# Mutations in a minibinder against YedF

The target is the sulfurtransferase-like selenium metabolism protein YedF from *Syntrophothermus*.

Target sequence: MERIVDARDLSGVLTPSLSPVEQAVLLVTGRTLGRGEEDLGKKLMRSFLFNLSQREGVVKTIVLINSGVLLAIEGSDVVEYLMTLERSGVEVLSCNACLDYYRVREKLMVGTVTNMYNVIDLLANAYKVITV

Starting binder sequence: SAAEEAAERKLEIYLYMAEKYVARNGKPGEYSREDRRKIKRIYRTEVGKMSRAEREMLLRVVEEALRSGAIKDPIKRAMAEDLRDVLREMLAQ

Backbone model:
């Protein structure tokens, strides 16, 4: 079948494929997707978050740690995508120690602040964790 | 069109962004002169990432939303007016 069965179910809003309890926690460990060339990794992270933002029901929570917190600050190339996810109901969390390390706490533009204790609870209780 | 739909989504996101910013950094129920200054700075950063064609489409969408009366809340309307003004300023350059 080459046609979309119900275009209205797909027009502008993706049909959720998982219940909220089955939706993943996405752990973002740095500003780049994968190890290797930094410029490529930045482009891949941008593409990943753009495409994720076009799909509902994949993740329920995004946790940003290490240089990953830089994705959620003013001027980031991906702030719009994170905002789209947050508006659609995804919780976006940034590690407080990481924000302090980069001295960007006051520039946090999307999401809220968390700490490593809460991150451990979140990961331990998650149905599924996707680490990027 | 796909471009118009994308611009409509951007309008929704930028108004959401402005509302969340004021909720975090301002006084509830207000959109102070200081809030407007900071929100316009943020709008310029985000609009600066767009092509001229994207800016033109977003401006048309914002102007239609303001003209049609679709934005009822006075604060949200002021946030949309600020976005319109930033777009006009940047397109005039």
């Amino acid at each position: 079948m080459e046609r979309i069965v119900d275009a209205r179910d797909l027009s502008g809003v993706l049909t959720p494929s998982l219940s909220p309890v089955e939706q993943a926690v996405l752990l973002v460990t740095g500003r780049t997707l994968g190890r290797g060339e930094e410029d490529l990794g930045k482009k891949l992270m941008r593409s990943f978050l753009f495409n994720l933002s076009q799909r509902e029901g994949v993740v329920k929570t995004i946790v940003l740690i290490n240089s990953g917190v830089l994705l959620a600050i003013e001027g980031s190339d991906v702030v719009e995508y994170l905002m789209t996810l947050e508006r659609s109901g995804v919780e976006v969390l940034s590690c407080n120690a990481c924000l302090d390390y980069y001295r960007v706490r006051e520039k946090l533009m999307v999401g809220t602040v968390t700490n490593m204790y809460n991150v451990i609870d979140l990961l331990a209780n998650a149905y599924k964790v996707i680490t990027v | 069109s796909a471009a118009e739909e994308a611009a409509e989504r951007k309008l929704e996101i930028y108004l959401y962004m402005a509302e969340k910013y004021v909720a975090r950094n301002g006084k509830p129920g207000e959109y102070s002169r200081e809030d407007r200054r900071k929100i316009k700075r943020i709008y310029r950063t985000e609009v600066g990432k767009m092509s001229r064609a994207e800016r033109e489409m977003l401006l048309r969408v914002v102007e239609e939303a303001l003209r049609s009366g679709a934005i009822k809340d006075p604060i949200k309307r002021a946030m949309a007016e600020d976005l319109r003004d930033v777009l006009r300023e940047m397109l005039a350059q």

All structures and outcomes here are computed predictions, not experimental measurements.

## Round 1: I42M

Ile42, on the binder's second helix, rests against the target's Met109. If we introduce I42M, the prediction is looser binding than for the parent sequence, meaning the best design so far. Met42 still reaches Met109, but the binder's Met17 no longer does, so the longer side chain may disturb the packing they share. Ile42 stays.

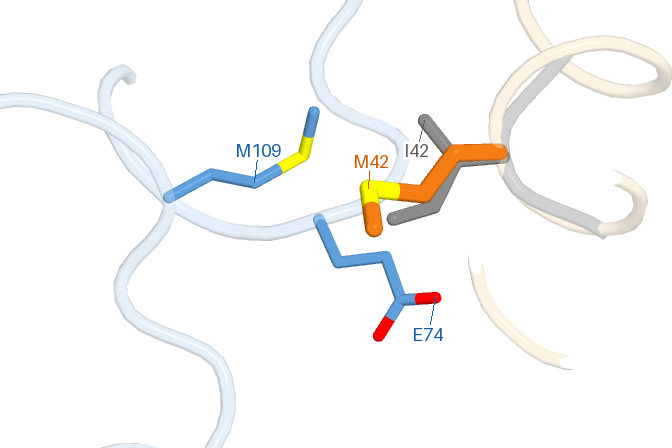
I42M near target Glu74 and Met109, with the old binder superposed on the new pose, the old side chain gray, the new one orange and target residues blue. Each close-up shows one of several predicted models, with close polar atoms joined by dashes; the description keeps to bonds found in a majority of the models.

## Round 2: R24H

Arg24, on the binder's first helix, hydrogen-bonds to the backbone of target Leu108 and Met109. If R24H were made, predicted binding would be compromised. His24 makes no consistent contact with the target, probably because it is too short to reach that loop. The mutation is dropped.

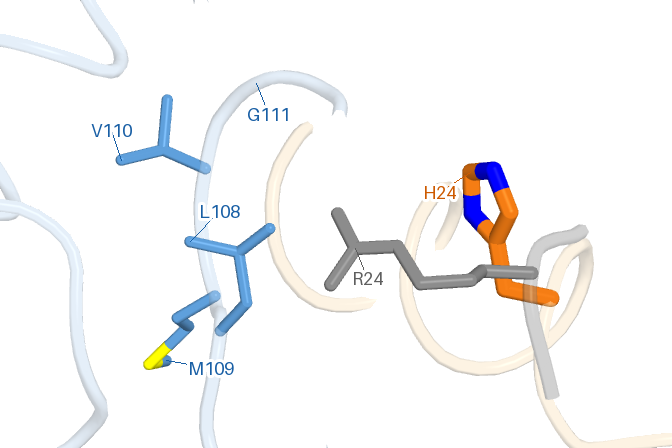
R24H beside target Leu108, Met109, Val110 and Gly111.

## Round 3: R24N

R24N offers a small amide in place of the arginine bonded to the target's Leu108 and Met109. The variant's computed affinity, set against the parent sequence, comes out behind. Asparagine can donate hydrogen bonds, yet it finds no lasting partner on the target, which again suggests that reach matters. Arg24 stays.

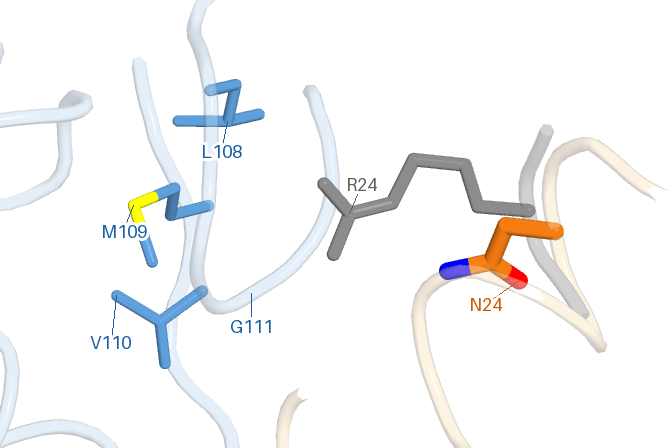
R24N beside the target loop from Leu108 to Gly111.

## Round 4: Y16L

Tyr16, on the binder's first helix, lies against Met83, Glu86 and Arg87 of a target helix and hydrogen-bonds to Glu86. Predicted binding after Y16L is much weaker. The binder can no longer be placed reliably on the target. Leucine is hydrophobic but lacks both the broad ring and the hydroxyl, either of which may be needed. Tyr16 is retained.

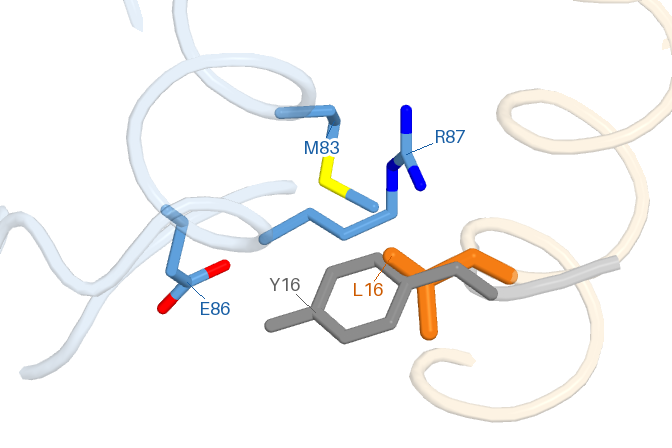
Y16L with target Met83, Glu86 and Arg87.

## Round 5: K49R

Consider K49R, on the binder's second helix, where Lys49 hydrogen-bonds to the backbone of target Ser76. Relative to the parent sequence, modelled affinity is raised. Arg49 bonds to the backbone of target Gly75 and Ser76 and leans on Asp77, while binder Ile42 gains contact with target Glu74. The broad guanidinium group probably spans this loop better than a single amine can. K49R joins the parent sequence.

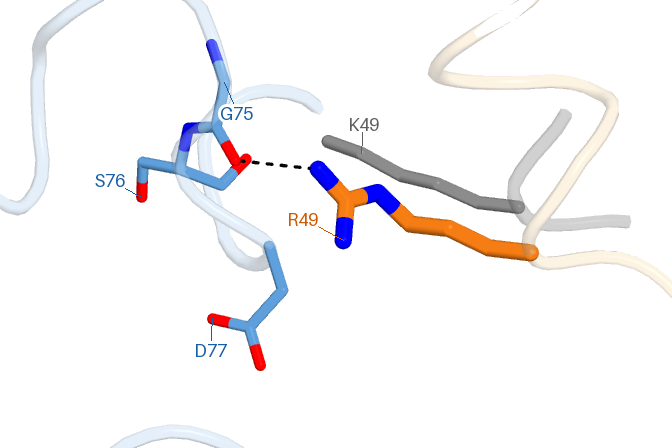
K49R with target Gly75, Ser76 and Asp77.

## Round 6: M17F

Met17, on the binder's first helix, touches the target's Met83 and Met109. For binding, M17F is predicted to be harmful. Phe17 keeps those partners, but binder Tyr16 loses Met83, and binder Arg24 loses its bond to the Met109 backbone. A rigid ring may displace neighbors that flexible methionine accommodates. Met17 stays.

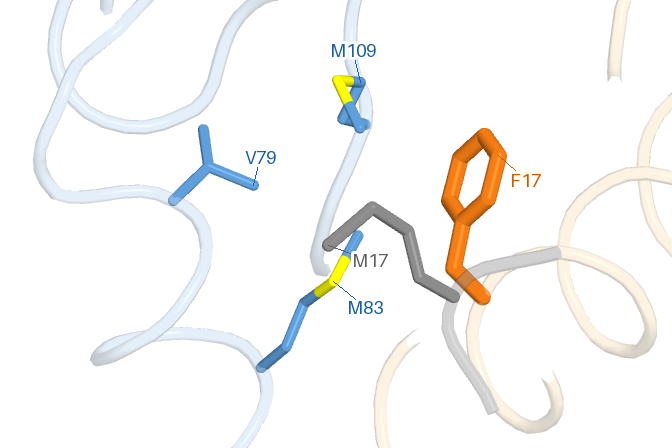
M17F among target Val79, Met83 and Met109.

## Round 7: R41K

Arg41, on the binder's second helix, forms a salt bridge with target Glu74. If we introduce R41K, predicted binding holds roughly steady. Lys41 has no persistent target contact, so the bridge appears to contribute little. The parent sequence keeps Arg41.

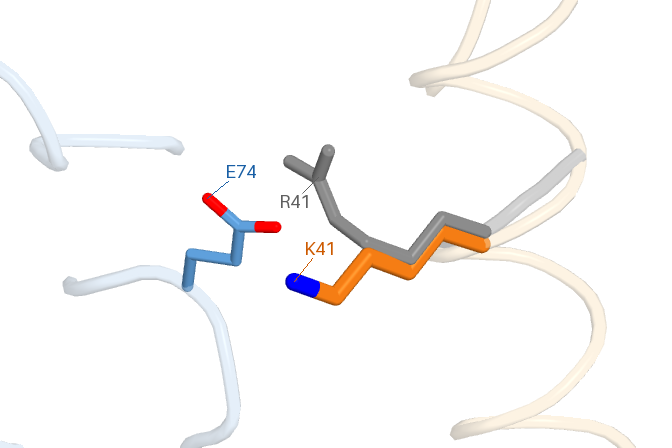
R41K near target Glu74.

## Round 8: R24Y

In the current parent sequence, Arg24 hydrogen-bonds to the backbone of target Met109. If R24Y were made, binding would be expected to suffer badly. Tyr24 does not settle against the target. Size alone seems insufficient, and a stiff ring may be unable to present a donor where arginine does. The mutation is discarded.

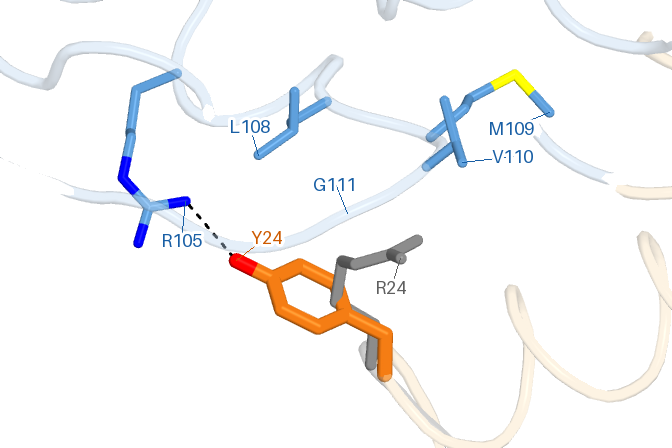
R24Y with target Arg105 and Leu108 through Gly111.

## Round 9: E12R

E12R reverses the charge of Glu12, which forms a salt bridge from the binder's first helix to target Arg87. The variant's predicted affinity falls behind that of the parent sequence. Arg12 now puts a positive charge near Arg87, probably turning attraction into repulsion. Glu12 stays.

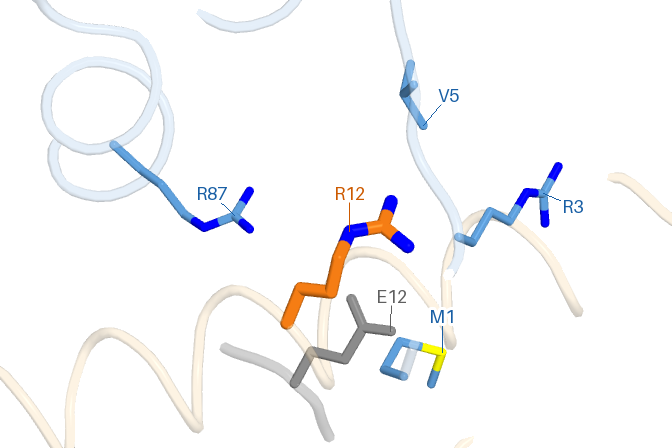
E12R with target Met1, Arg3, Val5 and Arg87.

## Round 10: Y16D

Binder Tyr16 rests on target Met83 and Arg87 and hydrogen-bonds to Glu86. Modelled binding after Y16D is far weaker. No dependable arrangement of the complex emerges. Aspartate presumably gives up the ring's packing while bringing negative charge toward Glu86. The parent sequence is unchanged.

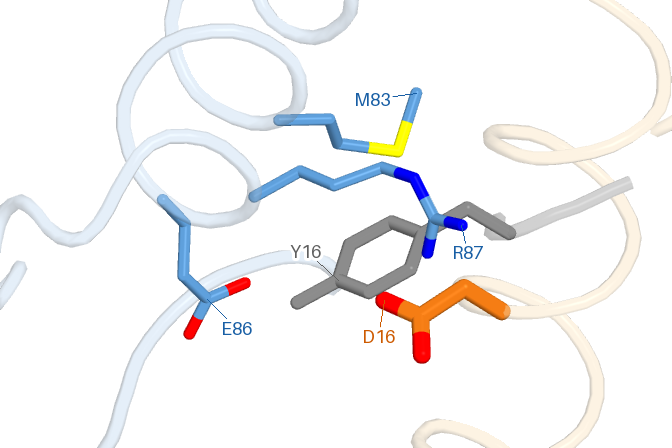
Y16D with target Met83, Glu86 and Arg87.

## Round 11: R24S

Consider R24S, which shortens the binder side chain bonded to the backbone of target Met109. Relative to the parent sequence, predicted affinity is lowered. Ser24 makes no stable target contact, probably for lack of reach. A salt bridge appears between binder Lys20 and target Glu86 but apparently does not compensate. Arg24 is retained.

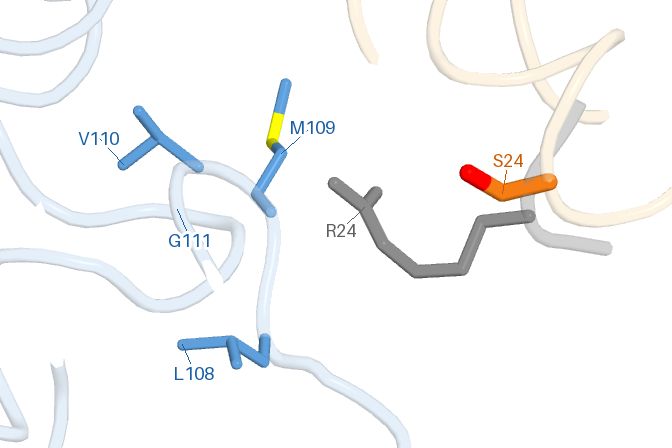
R24S beside target Leu108 through Gly111.

## Round 12: Y16A

Y16A strips away the binder ring that covers target Met83 and Arg87, along with the hydroxyl bonded to Glu86. The mutation is predicted to be very harmful to binding, and it is dropped.

Ala16 only grazes Met83 and Arg87, and the surrounding contacts shift. Binder Met17 trades target Met109 for Val79, and binder Lys20 meets target Met83 and pairs with Glu86. The binder's Arg24 and Arg41 lose their links to target Met109 and Glu74, respectively. Such widespread change suggests that Tyr16 helps position the whole binder.

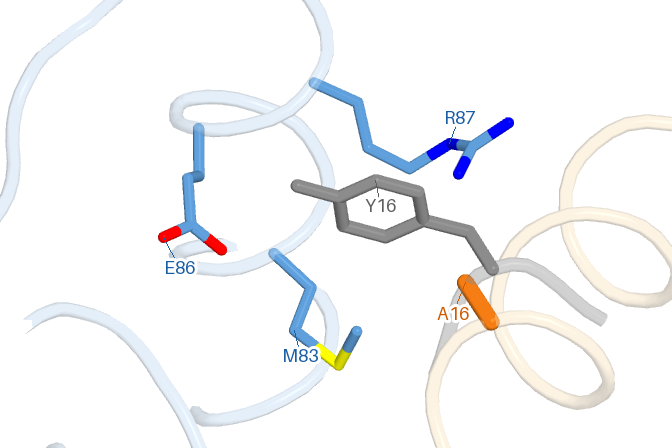
Y16A with target Met83, Glu86 and Arg87.

## Round 13: K10D

Lys10, on the binder's first helix, forms a salt bridge with target Glu80. If we introduce K10D, we see much looser computed binding. The binder's placement becomes uncertain. Glu80 already lies near the binder's acidic Glu46, so replacing its positive partner with another acid probably concentrates too much negative charge. Lys10 stays.

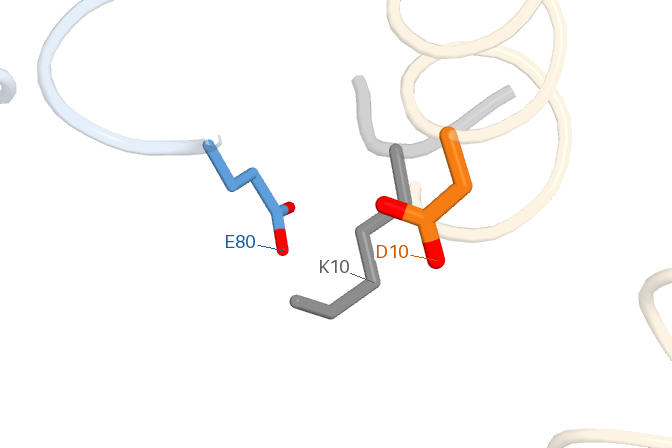
K10D with target Glu80.

## Round 14: K10Y

K10Y substitutes a neutral ring for the binder lysine paired with target Glu80. If it were made, predicted binding would be severely compromised. Tyr10 touches Glu80 and hydrogen-bonds to it, but the salt bridge is gone, and binder Tyr14 loses its own hydrogen bond to Glu80. A neutral donor seems a poor substitute for the charge and may compete with Tyr14. The mutation is discarded.

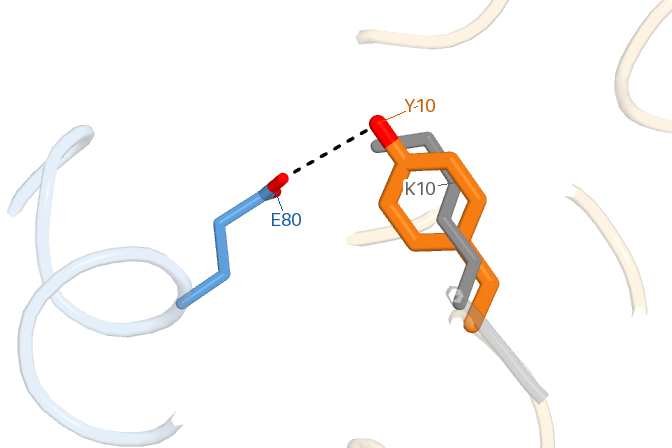
K10Y with target Glu80.

## Round 15: N25Y

N25Y enlarges Asn25, a residue on the binder's first helix with no regular target contact. The variant's predicted affinity, set against the parent sequence, comes out far ahead.

Tyr25 hydrogen-bonds to the backbone of target Arg105, Glu106 and Leu108 and lies against Glu106. Binder Tyr21 gains contact with target Met109, although binder Arg24 loses its bond to that residue's backbone. Tyrosine probably bridges a gap that asparagine cannot, carrying its hydroxyl to the end of a target helix, where backbone groups are often available. N25Y joins K49R in the parent sequence.

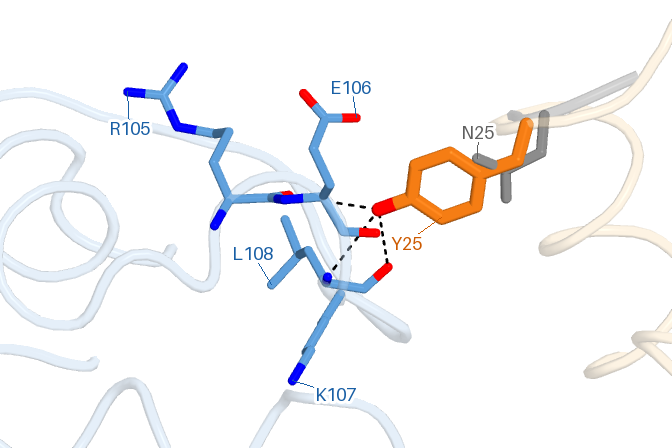
N25Y with target Arg105, Glu106, Lys107 and Leu108.

## Round 16: K10R

K10R changes the basic side chain with which binder position 10 pairs with target Glu80. Expected binding afterward is about the same. Arg10 keeps the salt bridge and adds packing against Glu80, while binder Tyr25 loses its bond to the backbone of target Arg105. Taken with K10D and K10Y, this suggests that positive charge matters more than exact shape. Lys10 stays.

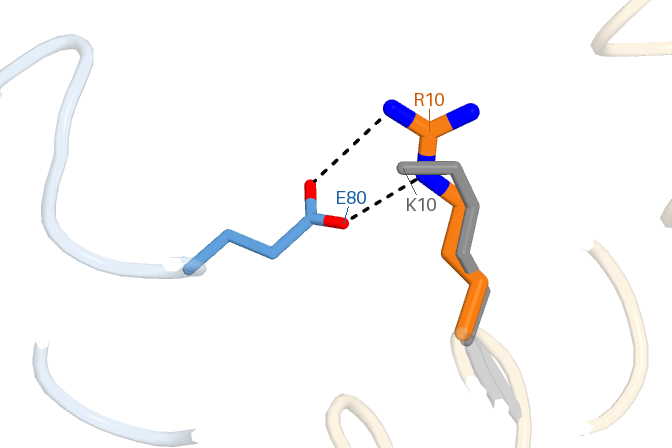
K10R with target Glu80.

## Round 17: Y16E

Consider Y16E, which puts an acid where binder Tyr16 meets target Met83, Glu86 and Arg87. Relative to the parent sequence, computed affinity is sharply lowered, and Tyr16 is retained.

Glu16 touches Met83 and Arg87 and forms a salt bridge with the latter, but lacks the hydrogen bond to Glu86, which now pairs with binder Lys20. Binder Tyr14 stops packing against target Glu80, and binder Glu46 is no longer near that acid. These mixed changes do not explain so large a loss, though every replacement tried here points to a need for tyrosine's ring, hydroxyl or both.

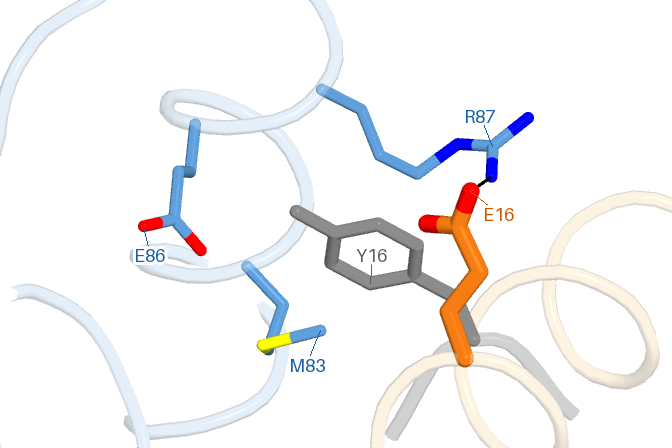
Y16E with target Met83, Glu86 and Arg87.

## Round 18: Y14S

Tyr14, on the binder's first helix, lies against target Glu80 and hydrogen-bonds to it. For binding, Y14S is predicted to be highly damaging. Ser14 has no sustained target contact, binder Ile13 loses target Arg87, and binder Arg49 loses its bond to target Ser76. Serine's hydroxyl probably falls short of Glu80, and the ring may also brace the wider interface. Tyr14 stays.

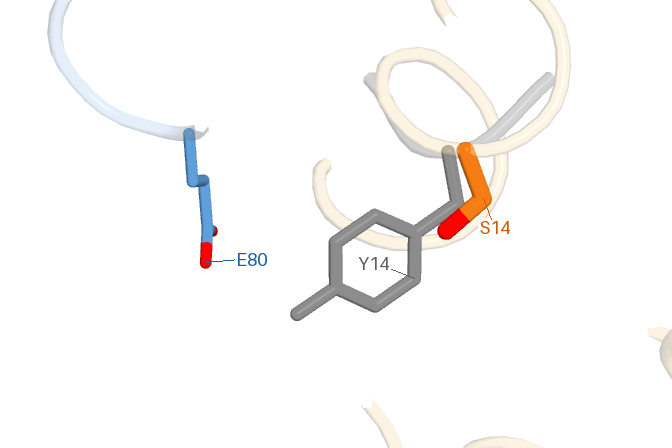
Y14S with target Glu80.

## Round 19: I13V

Ile13, on the binder's first helix, nestles against target Met83, Thr84 and Arg87. If we introduce I13V, modelled binding is essentially steady. Val13 keeps only Thr84, while binder Glu12 gains packing against Arg87, which may offset the loss. The mutation is not carried forward.

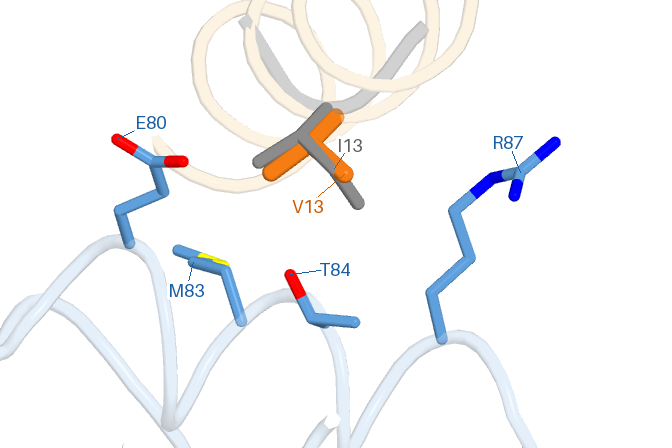
I13V with target Glu80, Met83, Thr84 and Arg87.

## The design with K49R and N25Y

The best design overall carries K49R and N25Y. It is predicted to bind far better than the starting binder, and its interface is modelled with confidence.

Final binder sequence: SAAEEAAERKLEIYLYMAEKYVARYGKPGEYSREDRRKIKRIYRTEVGRMSRAEREMLLRVVEEALRSGAIKDPIKRAMAEDLRDVLREMLAQ

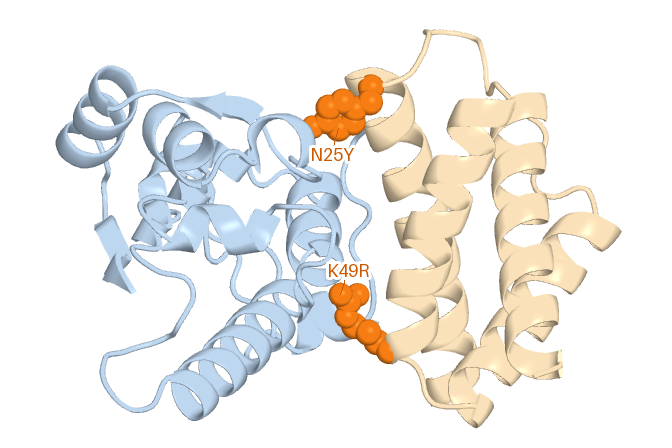
The final complex, with the target pale blue, the binder pale orange and the K49R and N25Y side chains as orange spheres.

The predictions favor a binder whose first helix presents Tyr16 to target Met83, Glu86 and Arg87, and meets target Glu80 with Tyr14 and a lysine or arginine at position 10. They prefer an acid at binder position 12, opposite target Arg87, and the binder's Met17 and Ile42 around target Met109. Binder position 13 tolerates valine, and position 41 tolerates lysine.

The predicted gains come from long side chains that hydrogen-bond to the target's backbone: binder Arg49 at target Gly75 and Ser76 and, above all, binder Tyr25 at target Arg105, Glu106 and Leu108. Binder Arg24, favored over every replacement tried, plays a similar part and bonds to target Leu108 and Gly111 in the final design.

The predictions argue against shrinking the binder's Tyr14 or Tyr16, making position 16 acidic, removing the positive charge at position 10, adding one at position 12, or placing rings at positions 17 and 24.